The binder covers a patch of a Sphingomonas head decoration protein made up of a strand, the loops at either end of it and a few neighboring residues.

Target sequence: MALTPTPYGNNPFQPGVAQDVFIPDQLIADPRLILTHGQRTITGGAYYKRGTVLGRITASNKLTIATAAANDGSQTPVEILADDVDATAGDVNGGTYGGGEFNANAVILGAGITLAAARDALAANRIFLRTPVSAADPT

Starting minibinder: SKYDDYQILIHEIDDDDDPDNNIYNVNIILKDGTVIPFQVRIPKGLSSGEVIDYILERADKIIEEFERRRRLNQ

The predicted pose of the binder on its target:
């Protein structure tokens, strides 16, 4: 059987094209290995998009967008938000990626976090940011 | 590497009845489309990398045995 890539849509036989989480898309660069966490507490205060690079607040164990100026533990990238969450009215539960290969051009970095720093920190958890061949990242 | 020929999907499940472990549902998807599911319980407190390493070691053994049996049956 030939494994031939086909466009999203009317393809009932395309491997790795489920409706959302486990297919190659703008965020998932390579579906060979994906680790998901089903329940994380995302701290309130903002709307967060899929692909946001998250840090962990040590005191509460909650996740928020990683920023370089943080001093509560969340300055260190640890996971990637798997789906949009609306935390504007308070904490919400969300799913995250804890491992796999993701498109460096599709992640969302908080203030002061460079791509190089995020790449290094996330690699400790086996979260690898890849730059697509046709769109090299100069950082 | 033999890891280049398959997918592995790992989903962490909460289990209120097992406070010492996290549960991981794992699907190995071989190049020919065969799906080999398995579940492991891994002690809490491990890093994401330690969890992945543990799961990959088991997946490697499962794939090696599966491929060995397929070759012997061909």
């Amino acid at each position: 059987m030939a494994l031939t890539p086909t466009p999203y849509g009317n393809n009932p036989f395309q491997p790795g094209v489920a409706q959302d989480v486990f297919i190659p898309d703008q965020l998932i660069a390579d579906p060979r290995l994906i680790l998901t966490h089903g329940q994380r507490t995302i701290t309130g205060g903002a709307y967060y998009k899929r692909g946001t690079v998250l840090g962990r607040i040590t005191a509460s164990n909650k996740l928020t967008i990683a920023t370089a100026a943080a001093n509560d533990g969340s300055q260190t990238p640890v996971e990637i938000l798997a789906d949009d969450v609306d935390a504007t009215a308070g904490d919400v539960n969300g799913g995250t990626y804890g491992g796999g290969e993701f498109n460096a051009n599709a992640v969302i970095l908080g203030a002061g976090i460079t791509l190089a720093a995020a790449r290094d920190a996330l690699a400790a958890n086996r979260i690898f940011l890849r730059t697509p061949v046709s769109a090299a990242d100069p950082t | 590497s033999k890891y280049d020929d398959y997918q592995i999907l790992i989903h962490e499940i909460d289990d209120d009845d097992d406070p010492d472990n996290n549960i991981y549902n794992v699907n190995i998807i071989l190049k020919d489309g065969t799906v080999i599911p398995f579940q492991v319980r891994i002690p809490k407190g491990l890093s994401s990398g330690e969890v992945i390493d543990y799961i990959l070691e088991r997946a490697d053994k499962i794939i090696e045995e599966f491929e060995r049996r397929r070759r012997l049956n061909q």

At the start, the binder's first strand pairs with the target's backbone from R32 to T36, while its helix lies against target L33, L35, N125 and R126. All structures here are computed, and each effect reflects how a prediction rates the interface, with nothing measured. Each round makes one mutation in the running best.

## Round 1: E12V

What happens when E12, in the binder's first strand, becomes valine? E12V performs about the same in silico and is not kept. The glutamate forms a salt bridge with target R40 and rests on H37. In a shifted pose, valine loses the bridge, adds contact with target L35 and keeps both the H37 contact and the backbone hydrogen bond to T36. The charge appears dispensable.

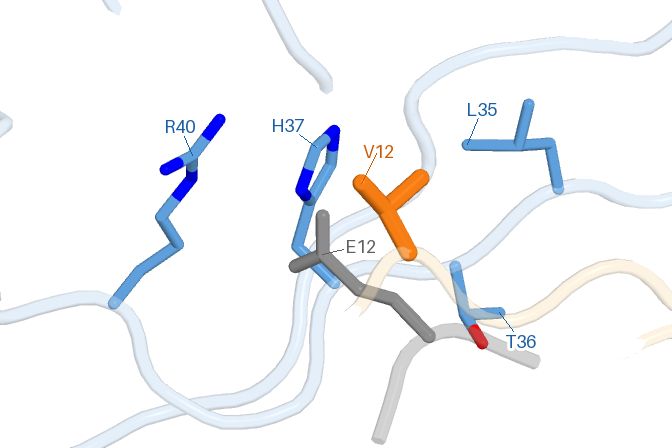
E12V near target L35, T36, H37 and R40, with the old side chain gray, the new one orange and target residues blue. In every panel, a dashed line is a polar contact in that particular model; some don't hold up in repeat predictions, and the text doesn't count them.

## Round 2: R58Q

How does removing a positive charge from the binder's helix affect it? R58Q is expected to be a stronger binder and becomes the running best. The arginine has no consistent contact with the target, and glutamine only grazes target P5. The pose shifts, however, bringing binder L9 against target F13. Any benefit is probably indirect, since the glutamine's own contact explains little.

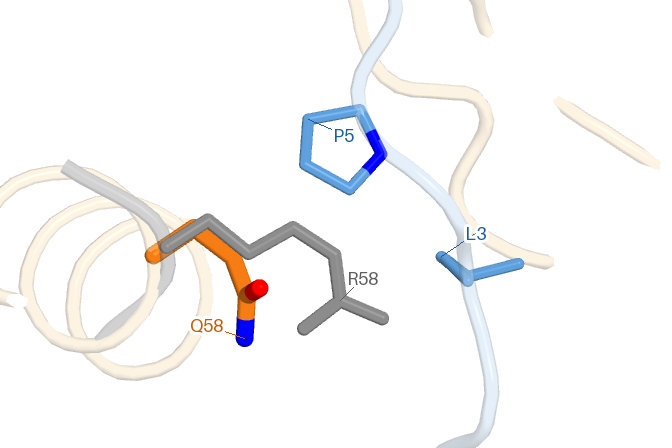
R58Q near target L3 and P5, with the old binder superimposed on the new pose.

## Round 3: H11K

How does lysine compare with histidine at position 11 of the pairing strand? H11K underperforms by a wide margin in silico. The histidine lies against target P12 and F13 and hydrogen-bonds to T36, whereas lysine only brushes T36 and G38. Binder I10 also loses a hydrogen bond from its backbone to T36. A compact polar ring seems to fit here in a way that a long, flexible chain cannot.

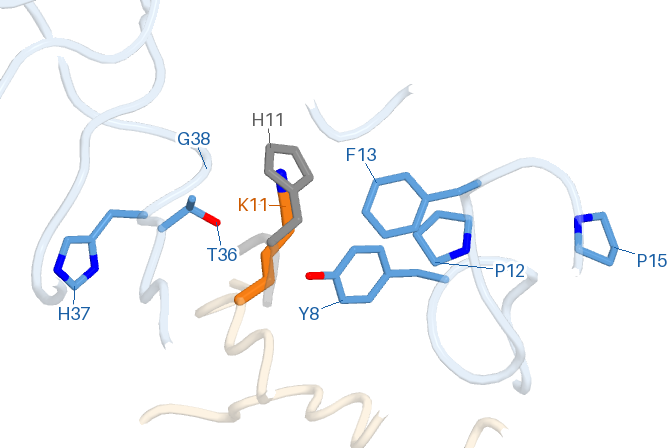
H11K among target Y8, P12, F13, P15, T36, H37 and G38.

## Round 4: L56A

What follows from trimming L56 in the binder's helix? L56A makes no appreciable difference in silico, so leucine stays. Alanine gives up the leucine's contact with target L33, but binder I10 now touches that residue. This may compensate, leaving the hydrophobic L33 covered from another direction.

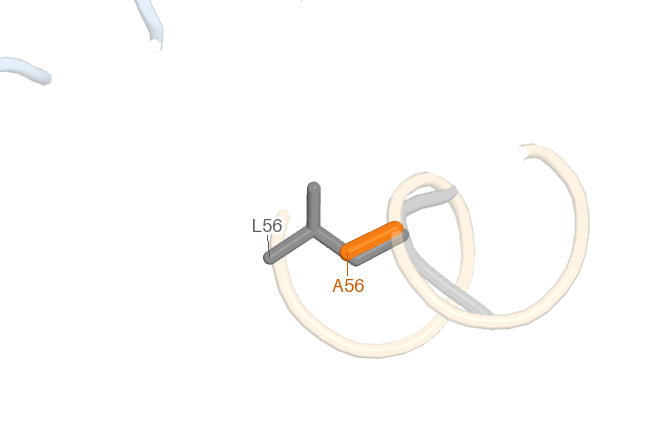
L56A, with the old binder superimposed on the new pose and no target residue near enough to draw.

## Round 5: Y3L

What does leucine do in place of tyrosine in the binder's N-terminal loop? Y3L outperforms the running best in silico and is carried forward. The tyrosine makes no lasting contact, while leucine, in a shifted pose, settles against target R32 and L33. Its branched aliphatic side chain plausibly suits both L33 and the nonpolar stem of the arginine.

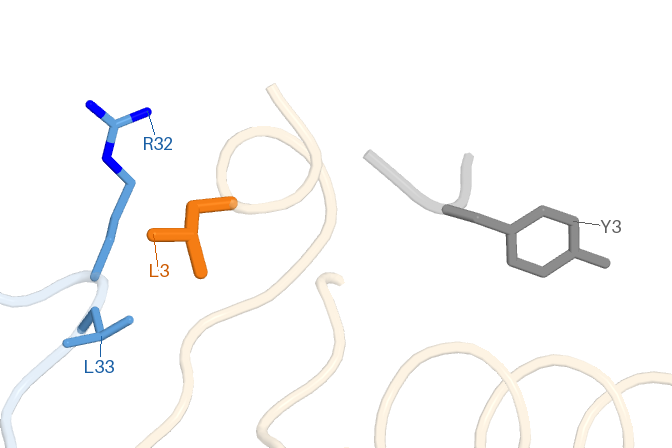
Y3L beside target R32 and L33, with the old binder superimposed on the new pose.

## Round 6: E12D

What if the acidic side chain at binder position 12 is shortened by one carbon? With E12D, the design is expected to be a much weaker binder. Aspartate hydrogen-bonds to target H37 and the G38 backbone, but the R40 salt bridge and the backbone pairing with G38 are gone. As the pose moves, binder D14 meets target Q39 and binder I8 leaves target L33.

Valine does without the salt bridge, so that loss is an unlikely explanation. Aspartate's poor fit to strands, with its charge so near the backbone, may matter more.

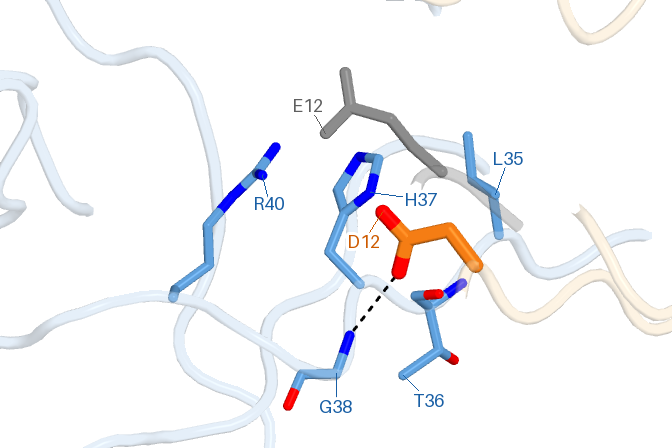
E12D alongside target L35, T36, H37, G38 and R40.

## Round 7: Y24A

How does the design fare when Y24, in its second strand, is cut back to alanine? Y24A outperforms in silico and joins R58Q and Y3L in the running best. The tyrosine touches target L35, whereas alanine has no regular partner, and the salt bridge from binder E12 to target R40 also disappears. These losses do not explain the gain, though removing a bulky ring might let the neighboring side chains settle better.

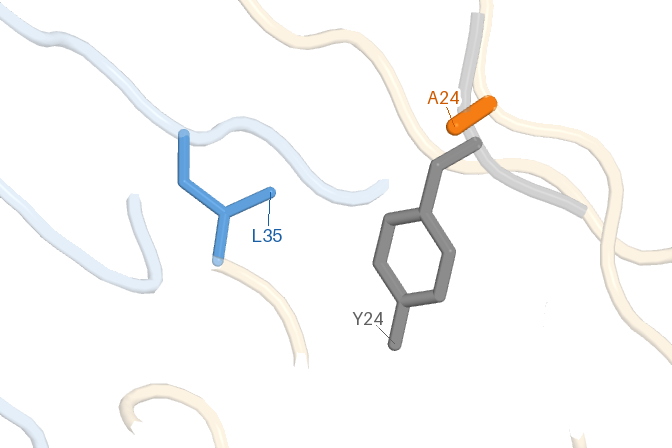
Y24A next to target L35.

## Round 8: I10F

What comes of an aromatic ring in the middle of the binder's pairing strand? I10F falls far short of the running best in silico. The isoleucine sits against target L35 while its backbone hydrogen-bonds to I34 and T36. With phenylalanine the prediction finds no reliable placement, so its contacts are unknown. The ring may be too large for the space beside L35.

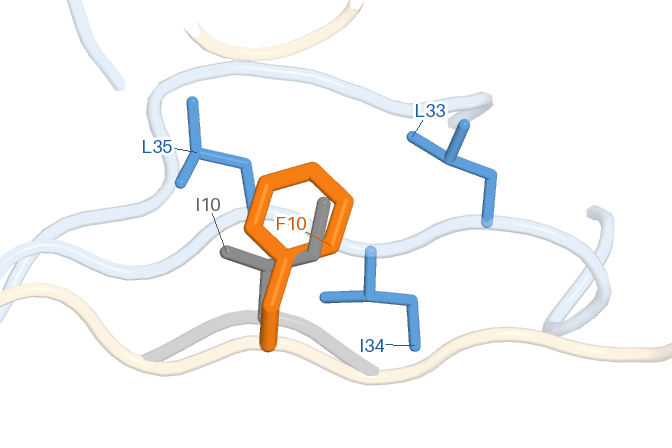
I10F near target L33, I34 and L35, with the variant superimposed on the earlier design's pose.

## Round 9: D53G

What is the effect of replacing D53 in the binder's helix with glycine? D53G is expected to be a far weaker binder. The aspartate forms a salt bridge with target R126, and the variant cannot be positioned with confidence. Glycine removes the charge and also tends to destabilize helices, so either effect, or both, could be responsible.

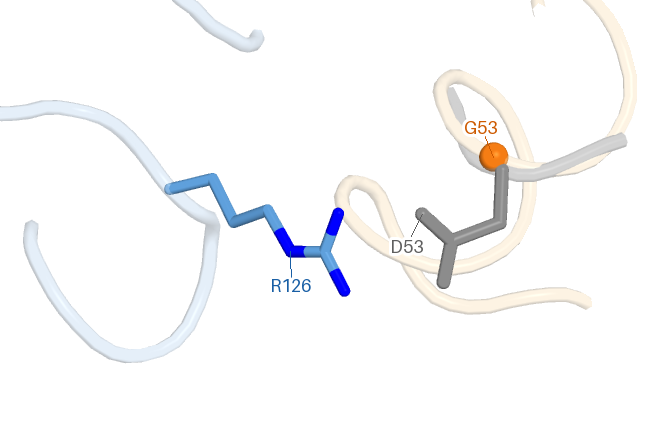
D53G near target R126, with the variant superimposed on the earlier design's pose.

## Round 10: I13V

How does the binder's first strand respond to a slightly smaller residue at position 13? I13V comes out level in silico and is not adopted. Isoleucine only skims target G38 and Q39, and valine rests on Q39. Both are branched side chains that favor strands, and at this edge of the interface they appear interchangeable.

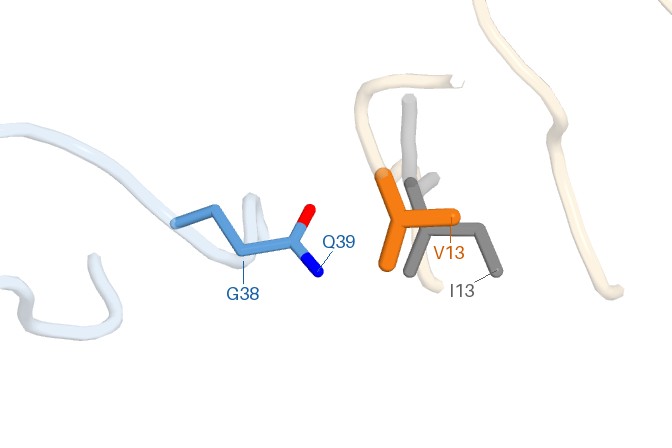
I13V beside target G38 and Q39.

## Round 11: E12Q

What happens if binder position 12 keeps its length but loses its charge? E12Q is expected to bind about as well as the running best, which retains glutamate. Despite a shift in pose, glutamine preserves the backbone pairing with target T36 and G38 and the contact with H37, trading a hydrogen bond to H37 for contact with L35. Together with valine and aspartate, this suggests that suiting the strand matters more than charge.

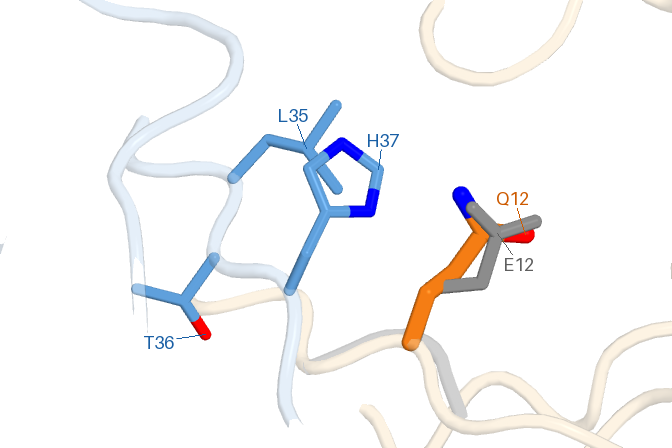
Target L35, T36 and H37 around E12Q, with the old binder superimposed on the new pose.

## Round 12: I52A

How does shrinking I52 in the binder's helix play out? I52A underperforms in silico. The isoleucine nestles among target L33, L35 and R126, while alanine barely reaches the latter two. Binder S48 rearranges, exchanging its hydrogen bond to the target's G98 backbone for bonds to H37 and E79 and a looser contact with G98. These apparently cannot make up for the lost hydrophobic filling.

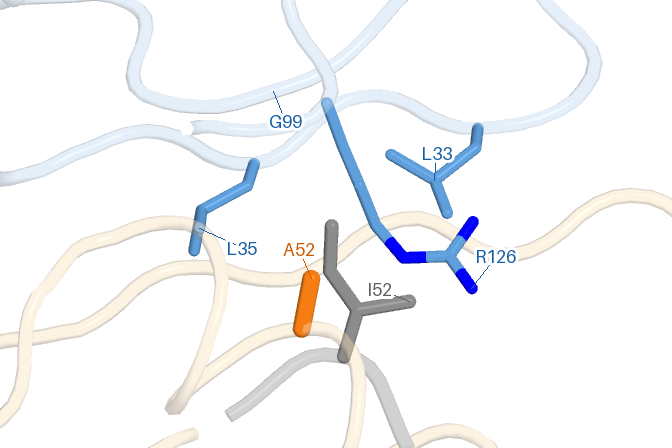
I52A among target L33, L35, G99 and R126.

## Round 13: L3Y

What if tyrosine returns to binder position 3, now that Y24A is present? A much weaker binder is expected from L3Y. The leucine's contacts with target R32 and L33 vanish, and tyrosine again finds no steady partner. This agrees with round 5: leucine is favored with either residue at position 24, probably because it lies against the target where the ring does not.

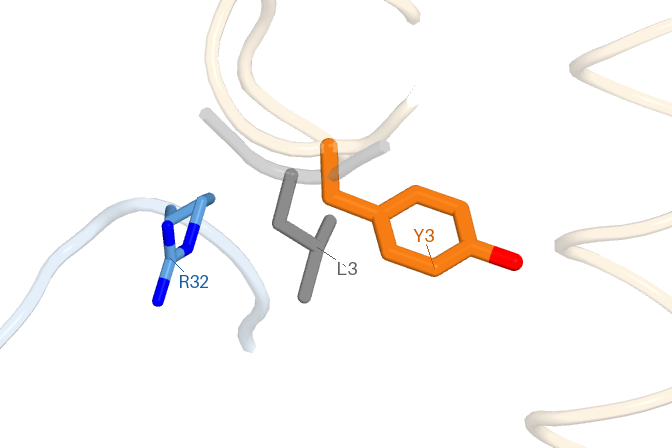
L3Y near target R32, with the old binder superimposed on the new pose.

## Round 14: L56F

What does a larger side chain do at position 56 of the binder's helix? In silico, L56F underperforms heavily. Phenylalanine touches target L33 just as leucine does, so the contacts alone do not account for the drop. Since alanine is tolerated here, the likeliest reading is that the position can spare some volume but has little room for more.

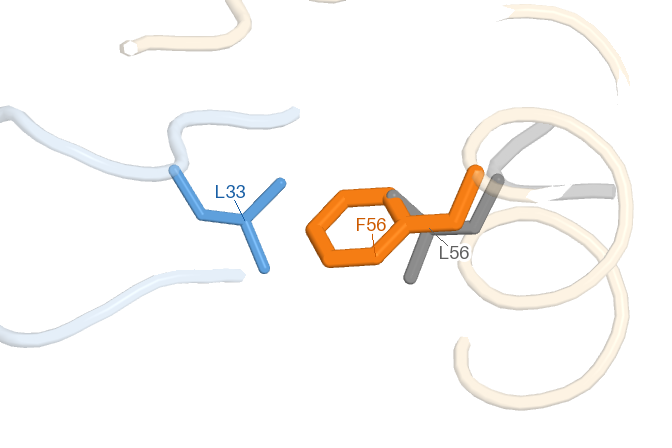
L56F next to target L33.

## Round 15: I8W

How does tryptophan fare at position 8 of the binder's pairing strand? I8W is expected to be a weaker binder. Like isoleucine, it touches target L33 and pairs with the backbone of R32 and I34. Binder L56 loses its contact with L33, however, while binder S48 gains contacts with target H37 and G98. The large ring may nudge the helix out of place.

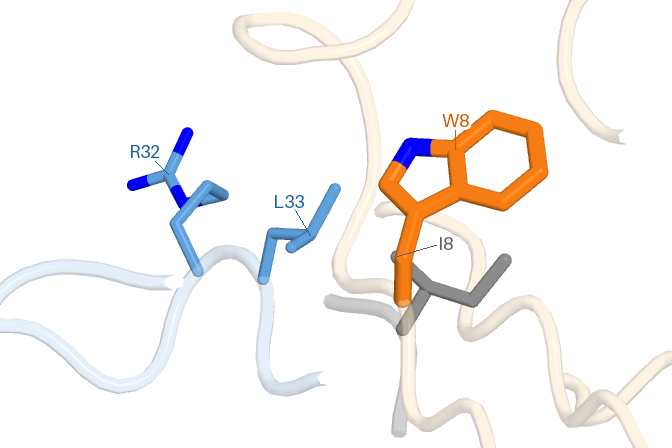
I8W beside target R32 and L33.

## Round 16: S48R

What results from swapping S48 in the binder's helix for arginine? S48R ranks far below the running best in silico. Serine hydrogen-bonds to the backbone of target G98 and touches N125. Arginine keeps the N125 contact and forms a salt bridge with target E79, but loses the G98 bond and brings its positive charge close to target R40.

The pose shifts: binder H11 meets target H37, but binder E12 loses its hydrogen bonds to H37 and G38, and binder I52 leaves target L33. Bulk and repulsion seem to outweigh the new salt bridge.

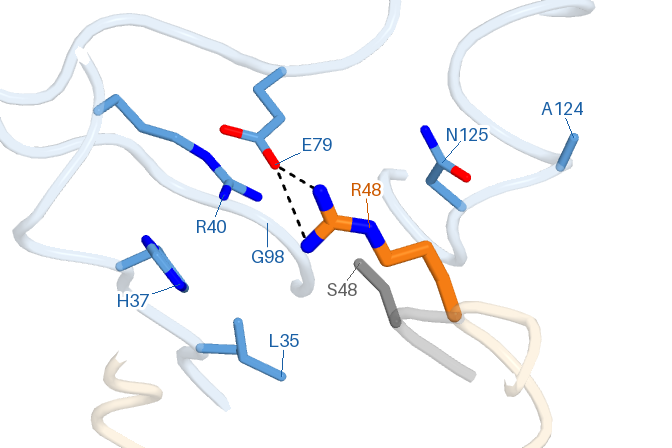
S48R among target L35, H37, R40, E79, G98, A124 and N125.

## Round 17: L9I

What does moving the side-chain branch do at position 9 of the binder's strand? L9I leaves performance in silico essentially unchanged and is not kept. Leucine lies against target I34, while isoleucine, in a shifted pose, touches it only lightly. Close packing at this spot appears to contribute little.

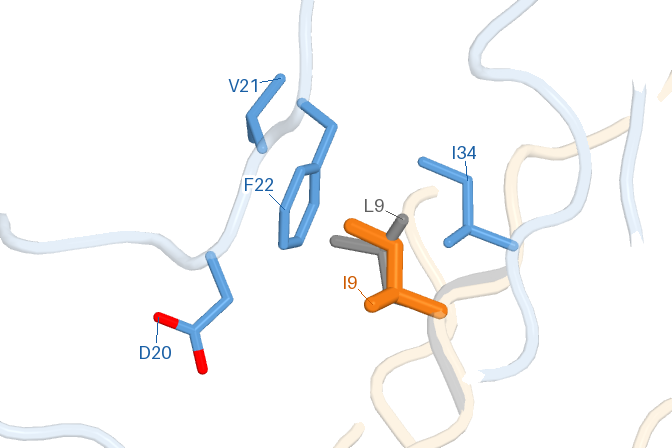
L9I near target D20, V21, F22 and I34, with the old binder superimposed on the new pose.

## What the target wants

The overall best is the design from round 7, carrying Y3L, Y24A and R58Q. It far outperforms the starting design in silico, and its interface is predicted with confidence.

Final sequence: SKLDDYQILIHEIDDDDDPDNNIANVNIILKDGTVIPFQVRIPKGLSSGEVIDYILEQADKIIEEFERRRRLNQ

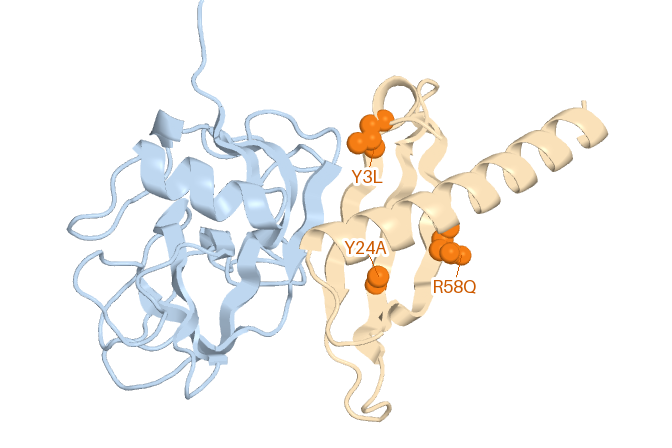
The whole final complex, with the target pale blue, the binder pale orange and the side chains that differ from the start as orange spheres.

The predictions favor a binder strand whose positions 8, 10 and 12 pair with the target's backbone from R32 to G38, with H11 hydrogen-bonding to T36. Around target L33 and L35 they favor medium-sized aliphatic side chains, namely binder L3, I8, I10 and I52. At the rim, they favor the small, polar S48 near target G98 and the acidic D53 opposite target R126. Binder D4 and Q7 also contact target R32 and P31, but neither is varied.

Binder positions 9 and 13 tolerate the similar aliphatic residues tried, 56 accepts alanine, and 12 accepts valine or glutamine. Alanine at 24 and glutamine at 58 are preferred for less evident reasons. The predictions weigh against aromatic rings at binder positions 3, 8, 10, 24 and 56, and against lysine at 11, aspartate at 12, arginine at 48, alanine at 52 and glycine at 53.